The starting design is a 94-residue minibinder that lies against a strand of bacterial D-aminoacyl-tRNA deacylase. All structures and binding outcomes here come from computation, not measurement.

Target sequence: MRVLIQRVRSASVSVYGERIGSIGNGALLFVGFTHRDCEKAVTELASKTVNLRIFPDEQGRLQHSLIDVGGEILAVPQFTLYASTNRGRRPDFTHALAPDQASDLFDKFVFALDRVANRPIATGKFGTDMKVNLENDGPFTVMLAREPTD

Starting binder: GNENKPYKLEYGEYPDGALMVIVTYISKDEAPVKILEELVKLLREEGLKLIAMIIVQKNPDYIQIIANIYISDRAGRSADEVAELTEKLLDKLN

A model of the two together, with the target as the first chain:
């Protein structure tokens, strides 16, 4: 399981021209799943995401978490996070779960985020065309990963 | 190469034969959003079954616009044929 964290001034998701989720200052999470991802990976990455120190203090040091600053969270599924270039110049998606296969795990991740952050989590809608808008804060981007064991 | 295209196209395959097509613009404005929305419409008209995500990333000096097009049914086309169709349609739309 992989979570790409982008620090944002704002982000939103629209479906059929309607904005269905919107945040101010906080983080946009792109979330990717692989085969044999488990609920333990979901809960661990939710906790790590919310507690990661990605916000600066007054001296510019990365000292504060999403919890510390009361940052808002938008989570969006992203199946390109498991692209592989092991052979040839074309990426393959052998390790990526498709959107319809990842839906249950994504819902569990959103629930885990809600519990740890103690606030509503904005999300997109599975099986629809989505438009995601964001304004980077920085930019600052970091990826968290928990790969399944063999 | 020597082609001065306003977009970058990448594509890759899933084990079940589904296809990911990725189209990226670096732009001064959001005009590419409408191009990508029309592309998605035209690809569906060609008989492709797909879901798209368009991501608009605003930065101080530029906007990055990315379409992730997940194609679950290629309507009998190879991955290369879908990529060529997409490129042809994009060239007409730009």
């Amino acid at each position: 399981m992989r979570v790409l964290i982008q620090r944002v001034r704002s982000a939103s998701v629209s479906v059929y021209g309607e904005r269905i989720g919107s945040i101010g200052n906080g983080a946009l999470l792109f979330v990717g799943f692989t085969h044999r991802d488990c609920e333990k990976a979901v809960t661990e990455l939710a906790s790590k995401t919310v507690n990661l120190r990605i916000f600066p203090d007054e001296q510019g040091r990365l000292q504060h978490s999403l919890i510390d600053v009361g940052g808002e969270i938008l989570a969006v599924p992203q199946f390109t996070l498991y692209a592989s270039t092991n052979r040839g110049r074309r990426p393959d998606f052998t390790h990526a779960l498709a959107p319809d296969q990842a839906s249950d795990l994504f819902d569990k991740f959103v629930f885990a985020l809600d519990r740890v952050a103690n606030r509503p989590i904005a999300t997109g809608k599975f099986g629809t065309d989505m438009k995601v808008n964001l304004e980077n804060d920085g930019p600052f981007t970091v990826m968290l990963a928990r790969e399944p064991t063999d | 190469g020597n082609e001065n295209k306003p977009y970058k196209l990448e594509y890759g395959e899933y084990p079940d034969g589904a296809l990911m097509v990725i189209v990226t613009y670096i732009s001064k404005d959001e005009a590419p959003v409408k191009i990508l929305e029309e592309l998605v419409k035209l690809l569906r008209e060609e008989g492709l079954k797909l879901i798209a995500m368009i991501i608009v990333q605003k930065n101080p000096d530029y906007i990055q616009i990315i379409a992730n097009i997940y194609i679950s049914d290629r309507a009998g086309r190879s991955a290369d044929e879908v990529a060529e169709l997409t490129e042809k349609l994009l060239d007409k739309l730009n």

The binder's third strand pairs, backbone to backbone, with the target from Met130 to Asn136. Its first two strands meet target loops around Thr80 and Phe93, and its helices form salt bridges with target Asp129 and Arg90. Each step makes swaps in the best design so far.

## Step 1: A larger ring

What does Y11W do in the binder's first strand?

It ranks lower. Tyr11 rests against target Arg90 and hydrogen-bonds to it, whereas tryptophan hardly makes contact, perhaps because it lacks tyrosine's hydroxyl.

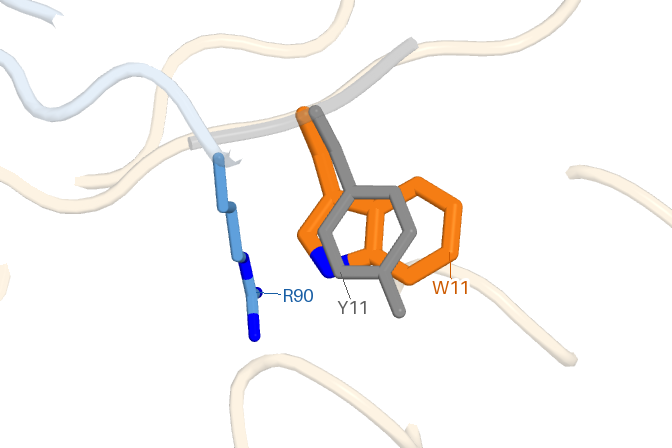
Y11W beside target Arg90, with the old side chain gray, the new one orange and the target blue. Only one of the repeated predictions is pictured each time, with dashes for its possible hydrogen bonds; a bond that most other predictions lack is treated as absent in the text.

## Step 2: Two amides

How do Q57M and N59Q fare in the third strand?

The modelled interaction gets weaker. Binder Gln59 still hydrogen-bonds to target Asn136. Met57 touches target Leu134 and Asn136 but loses the hydrogen bond to Gln6, a plausible cost of going nonpolar.

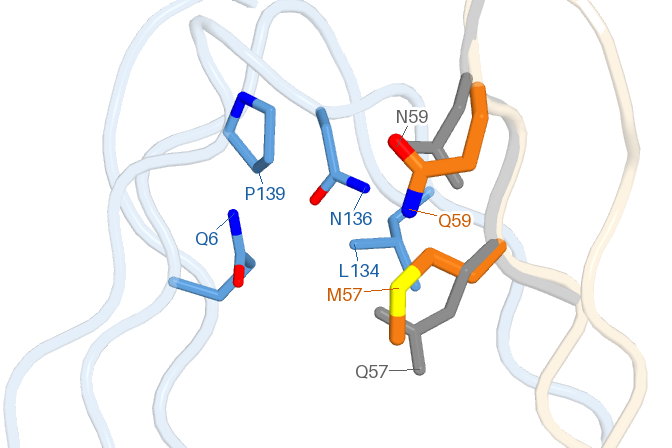
Q57M and N59Q with target Gln6, Leu134, Asn136 and Pro139.

## Step 3: Scattered polar positions

What follows from E13A, E37R, N59A and N68Y together?

The predicted effect is negative. Binder positions 13, 59 and 68 lose hydrogen bonds to target Phe93, Asn136 and Gln78, respectively. On the first helix, Arg37 brings like charge near target Lys131, although binder Glu30 gains a salt bridge to that lysine.

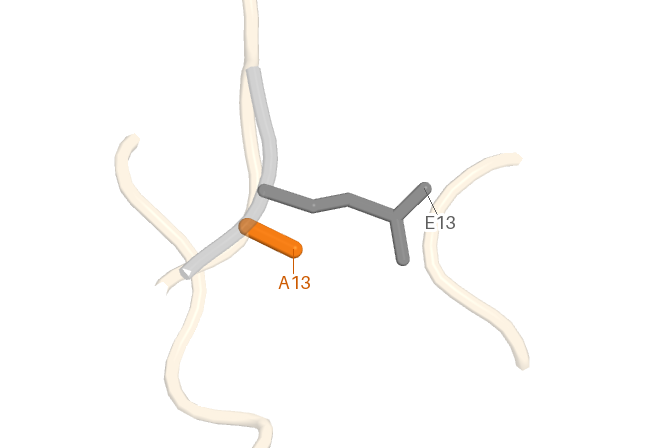
E13A, with no target residue near enough to draw.

## Step 4: Growing and trimming

Where do I22F and R44A leave the design?

It scores far below the best design so far. Second-strand Phe22 keeps contact with target Thr80 and adds Phe93, but first-helix Ala44 gives up the salt bridge to target Asp129. Either the added bulk or the lost charge could be responsible.

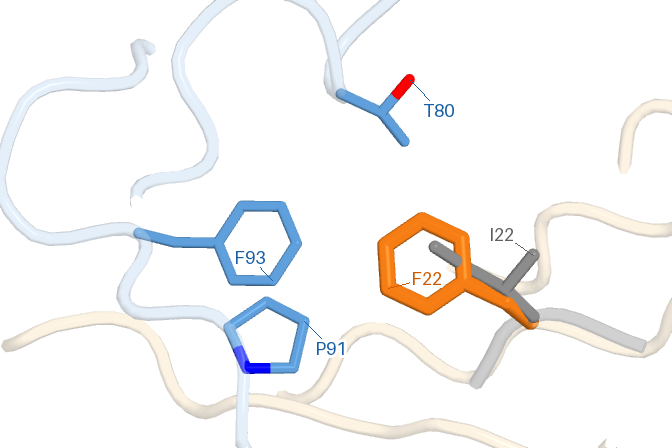
I22F with target Thr80, Pro91 and Phe93.

## Step 5: A branched replacement

Does M53I matter in the third strand?

The rank is essentially unchanged. Isoleucine stays against target Met130 and trades Val76 and Val132 for Phe79, apparently an even exchange of hydrophobic contacts. The binder keeps Met53.

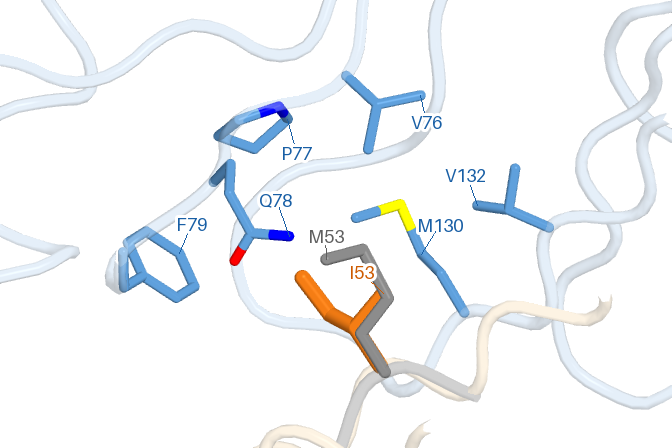
M53I among target Val76, Phe79, Met130 and Val132.

## Step 6: One more carbon

What comes of V56I, farther along that strand?

It is predicted to stabilize the complex and is carried forward. Backbone bonds to target Val132 and Leu134 persist, while the longer side chain reaches Lys131 as well as Asn133. Binder Glu37 also gains a salt bridge to target Lys131, which may contribute.

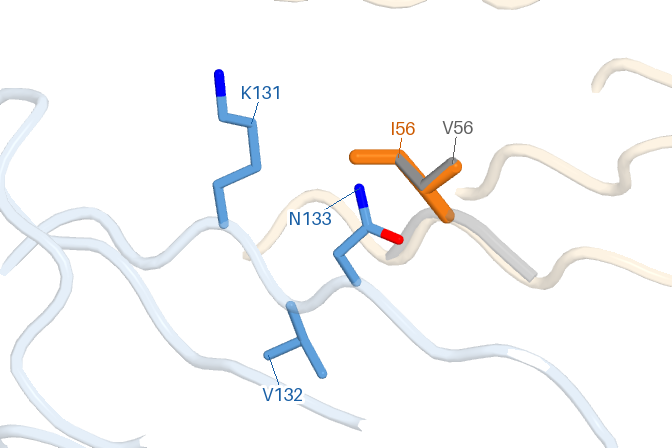
V56I with target Lys131, Val132 and Asn133.

## Step 7: A ring on the third strand

How does I51F compare?

It scores about level and is not kept. Phenylalanine touches target Thr128 in addition to Gly127, with no evident benefit.

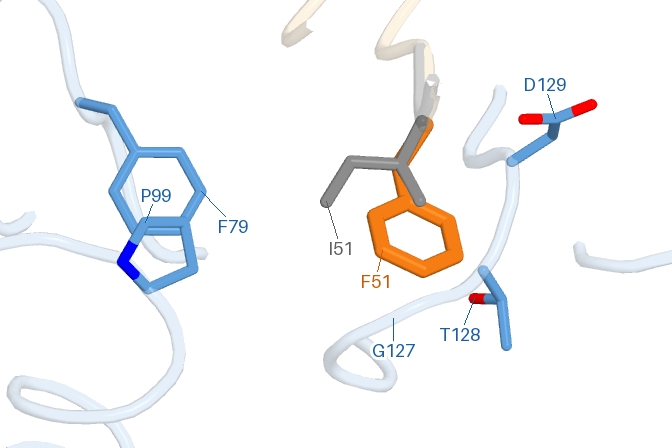
I51F near target Phe79, Pro99, Gly127 and Thr128.

## Step 8: Another positive side chain

What does K58R change?

The predicted effect is neutral, so lysine stays. Arginine adds a hydrogen bond to target Asn133, but both residues make the backbone bonds to Leu134 and Asn136 that may matter more here.

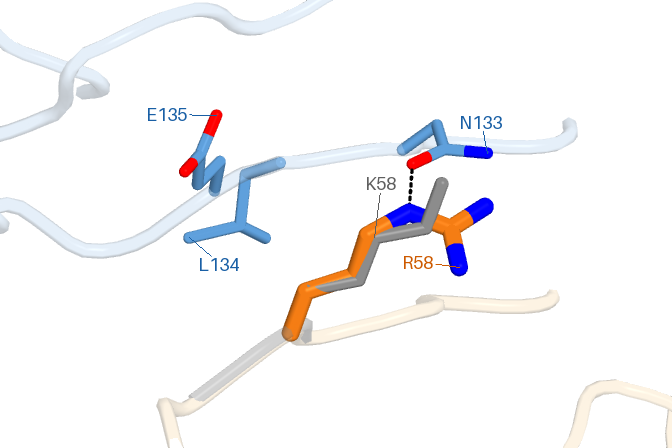
K58R with target Asn133, Leu134 and Glu135.

## Step 9: Two aspartates

What happens with D16N in a loop and D80E in the second helix?

The design ranks higher, and both swaps are kept. Binder Asn16 only grazes target Ala98, and Glu80 forms a salt bridge with target Arg90 just as aspartate does. These contacts do not explain the gain.

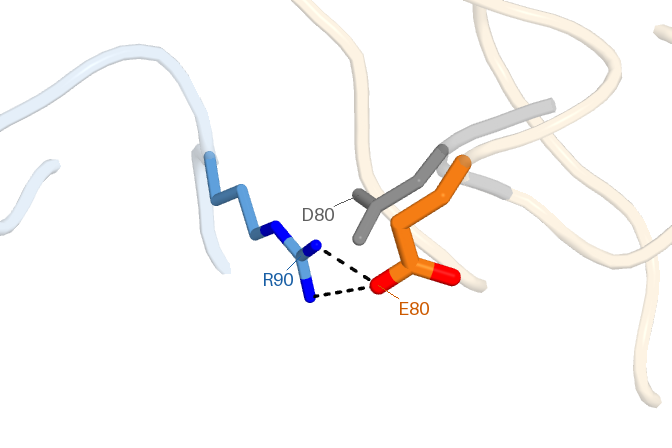
D80E beside target Arg90.

## Step 10: Around the first two strands

How do E10N, Y14F, P15A and M20E combine?

The modelled interaction holds steady, and none is kept. Without its hydroxyl, binder residue 14 loses a hydrogen bond now present to the backbone of target Phe79, but new packing against Phe79 and Ala98 may compensate. The other swapped positions keep their partners.

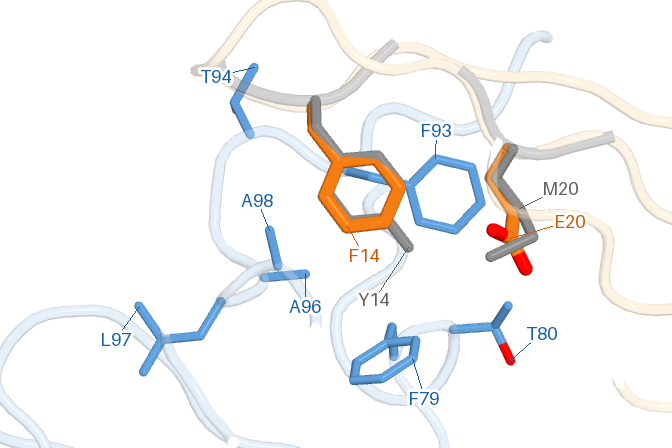
Y14F and M20E with target Phe79, Thr80, Phe93 and Ala98.

## Step 11: Moving a branch

What is the effect of I55L in the third strand?

It is predicted to destabilize the complex. Leucine still meets target Phe30 and adds Val132, so lost contacts are no explanation. Isoleucine's branch near the backbone may suit this strand position better.

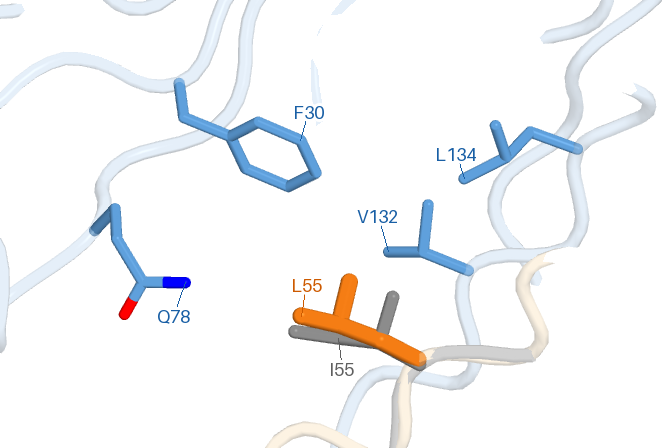
I55L with target Phe30, Gln78, Val132 and Leu134.

## Step 12: Strands and helices

Where do E13M, R44Y, I55W and E87D land?

They rank far lower. Binder Tyr44 loses the salt bridge to target Asp129. Trp55 spreads from target Phe30 onto Val76, Gln78 and Val132, while binder Met53 loses touch with that last residue, suggesting crowding. The other two swapped positions make little or no contact.

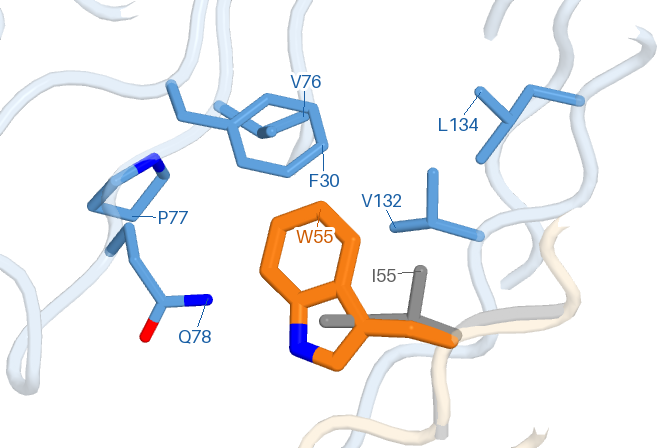
I55W among target Phe30, Val76, Gln78 and Val132.

## Step 13: Along the paired strand

What do A52G, I54K, I56R and K58P do together?

The variant scores far below the best design so far and cannot be placed reliably on the target. All four original residues make backbone bonds to the target. Glycine's flexibility and proline's missing amide hydrogen could undermine that pairing, though neither is tested alone.

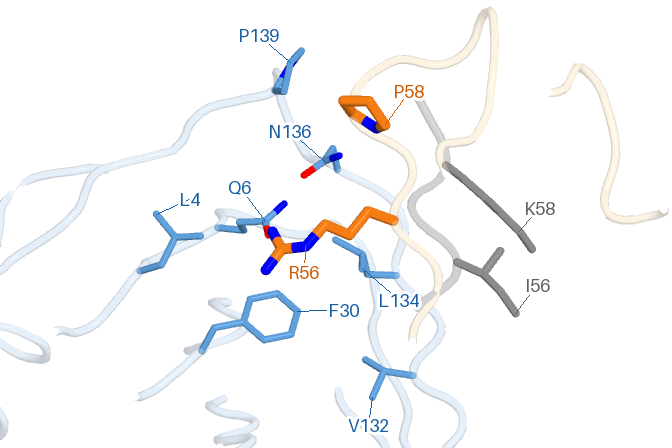
I56R and K58P laid onto the earlier design's pose, near target Phe30, Val132, Leu134 and Asn136.

## Step 14: First helix and third strand

How does the design respond to V33Q, R44K, A52H and M53W?

The modelled interaction gets weaker. Binder Lys44 preserves the salt bridge to target Asp129, His52 adds contacts there, and Gln33 leans on target Lys131. However, Trp53 exchanges target Val76 and Val132 for Phe79, and binder Tyr14, Glu37 and Asn68 lose polar contacts, perhaps because added bulk shifts the fit.

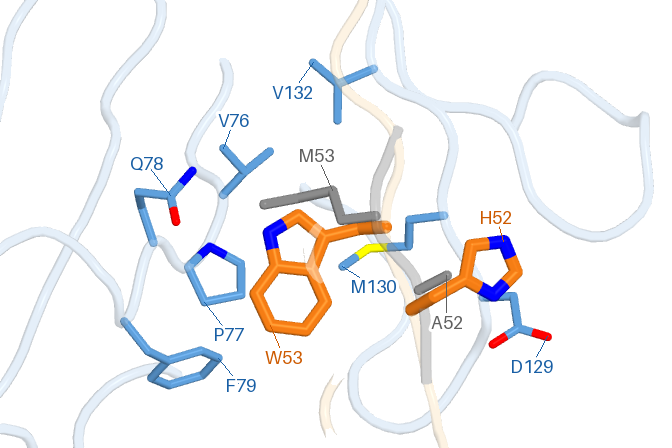
M53W and A52H with target Val76, Phe79, Asp129 and Met130.

## Step 15: First and third strands

What results from L9F, E10Y, I56T and K58E?

The rank stays about the same, and none is kept. Binder Thr56 loses contact with target Lys131, possibly offset by Tyr10 meeting target Pro91 and Glu58 meeting target Glu135. The backbone pairing survives, and binder Phe9 makes no lasting contact.

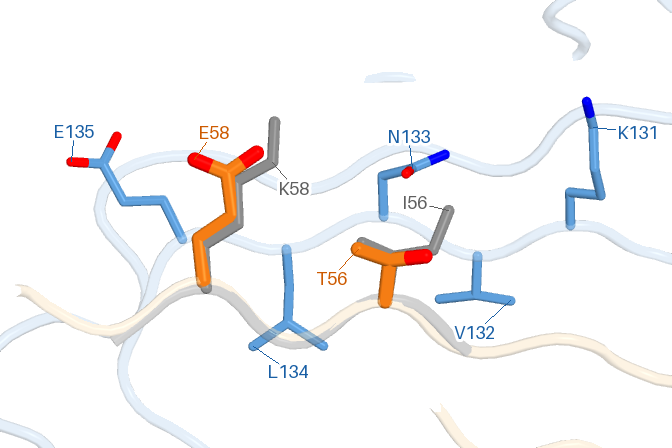
I56T and K58E along target Lys131 to Glu135.

## Step 16: Redistributing bulk

How do M53F and I56A fare as a pair?

The predicted effect is strongly negative. Binder Phe53 leaves target Val76 and Val132 for Pro77 and Phe79. Ala56 keeps its backbone bonds but no longer reaches target Lys131 or Asn133. Binder Tyr14 also loses its hydrogen bond, so several losses may add up.

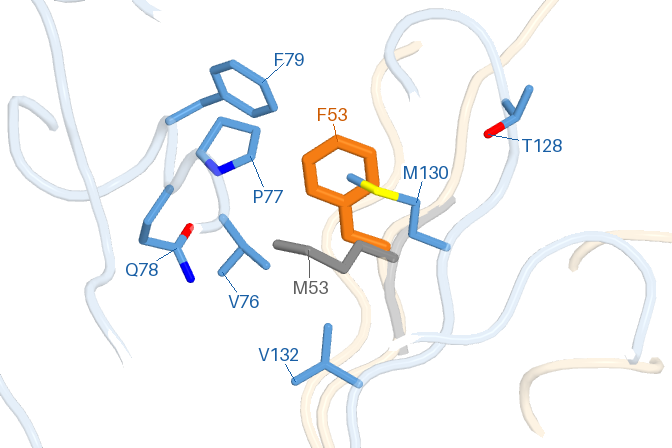
M53F with target Val76, Pro77, Phe79 and Met130.

## Step 17: Rings and acids

What about S27P, I51F, Q57E and N68D together?

The modelled interaction gets stronger, and all four are carried forward. Binder Phe51 now reaches target Phe79, Pro99 and Thr128 as well as Gly127. Glu57 keeps the hydrogen bond to target Gln6 and adds one to Asn136, while Asp68 still bonds to target Gln78. Binder Met53 gains target Phe30, and loop residue Pro27 has no stable partner. Since I51F alone is neutral in step 7, the gain probably depends on other changes.

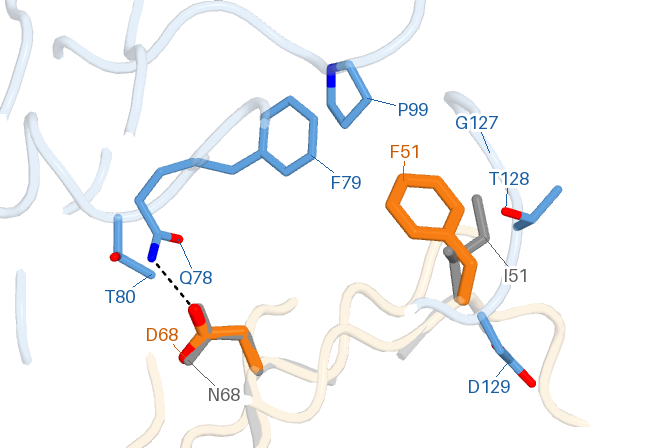
I51F and N68D with target Gln78, Phe79, Pro99 and Gly127.

## Step 18: From aromatic to aliphatic

What does Y14L do in the first strand?

It ranks lower. Leucine stays against target Phe93 and trades Ala96 for Ala98, but loses the hydrogen bond to Phe79. Binder Met53 also leaves target Phe30. Phenylalanine is tolerated alongside other swaps in step 10, so the ring may matter more than the hydroxyl.

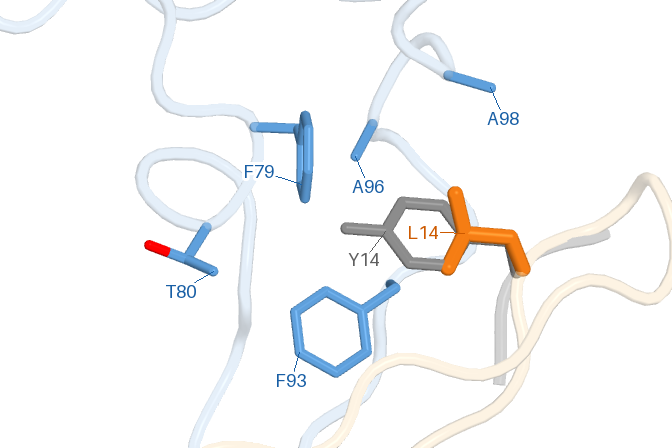
Y14L with target Phe79, Phe93, Ala96 and Ala98.

## What this target wants

The best design overall comes from step 17 and ranks far higher than the start. It carries D16N, S27P, I51F, V56I, Q57E, N68D and D80E.

Final binder: GNENKPYKLEYGEYPNGALMVIVTYIPKDEAPVKILEELVKLLREEGLKLFAMIIIEKNPDYIQIIADIYISDRAGRSAEEVAELTEKLLDKLN

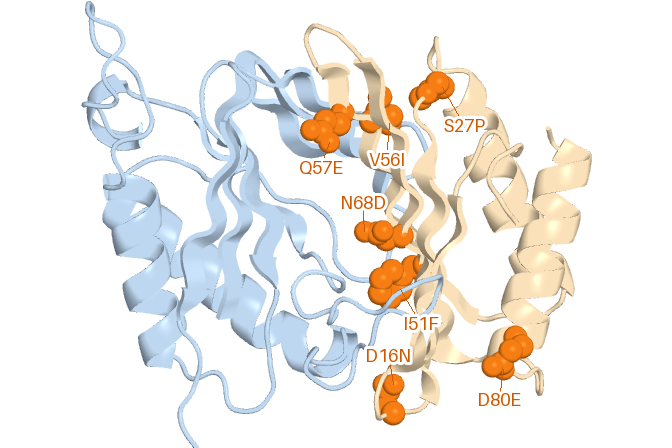
The final complex, with the target pale blue, the binder pale orange and side chains that differ from the start as orange spheres.

The predictions favor a binder strand whose residues 52, 54, 56 and 58 pair with the target backbone from Met130 to Asn136. Along it, they favor medium-sized hydrophobic side chains: methionine or isoleucine at 53 against target Met130, isoleucine at 55 against Phe30, and isoleucine at 56 across Lys131 and Asn133. Position 57 suits a polar group that bonds to target Gln6.

Around that strand, the favored binder has Tyr11 and Glu80 at target Arg90, an aromatic residue 14 at target Phe93, Arg44 opposite target Asp129, and a small polar residue 68 at target Gln78.

The predictions disfavor tryptophan at binder position 11 and leucine at 14 or 55. Less certainly, because these swaps come in groups, they argue against large rings at 53 or 55, removing the positive charge at 44, and glycine or proline in the paired strand.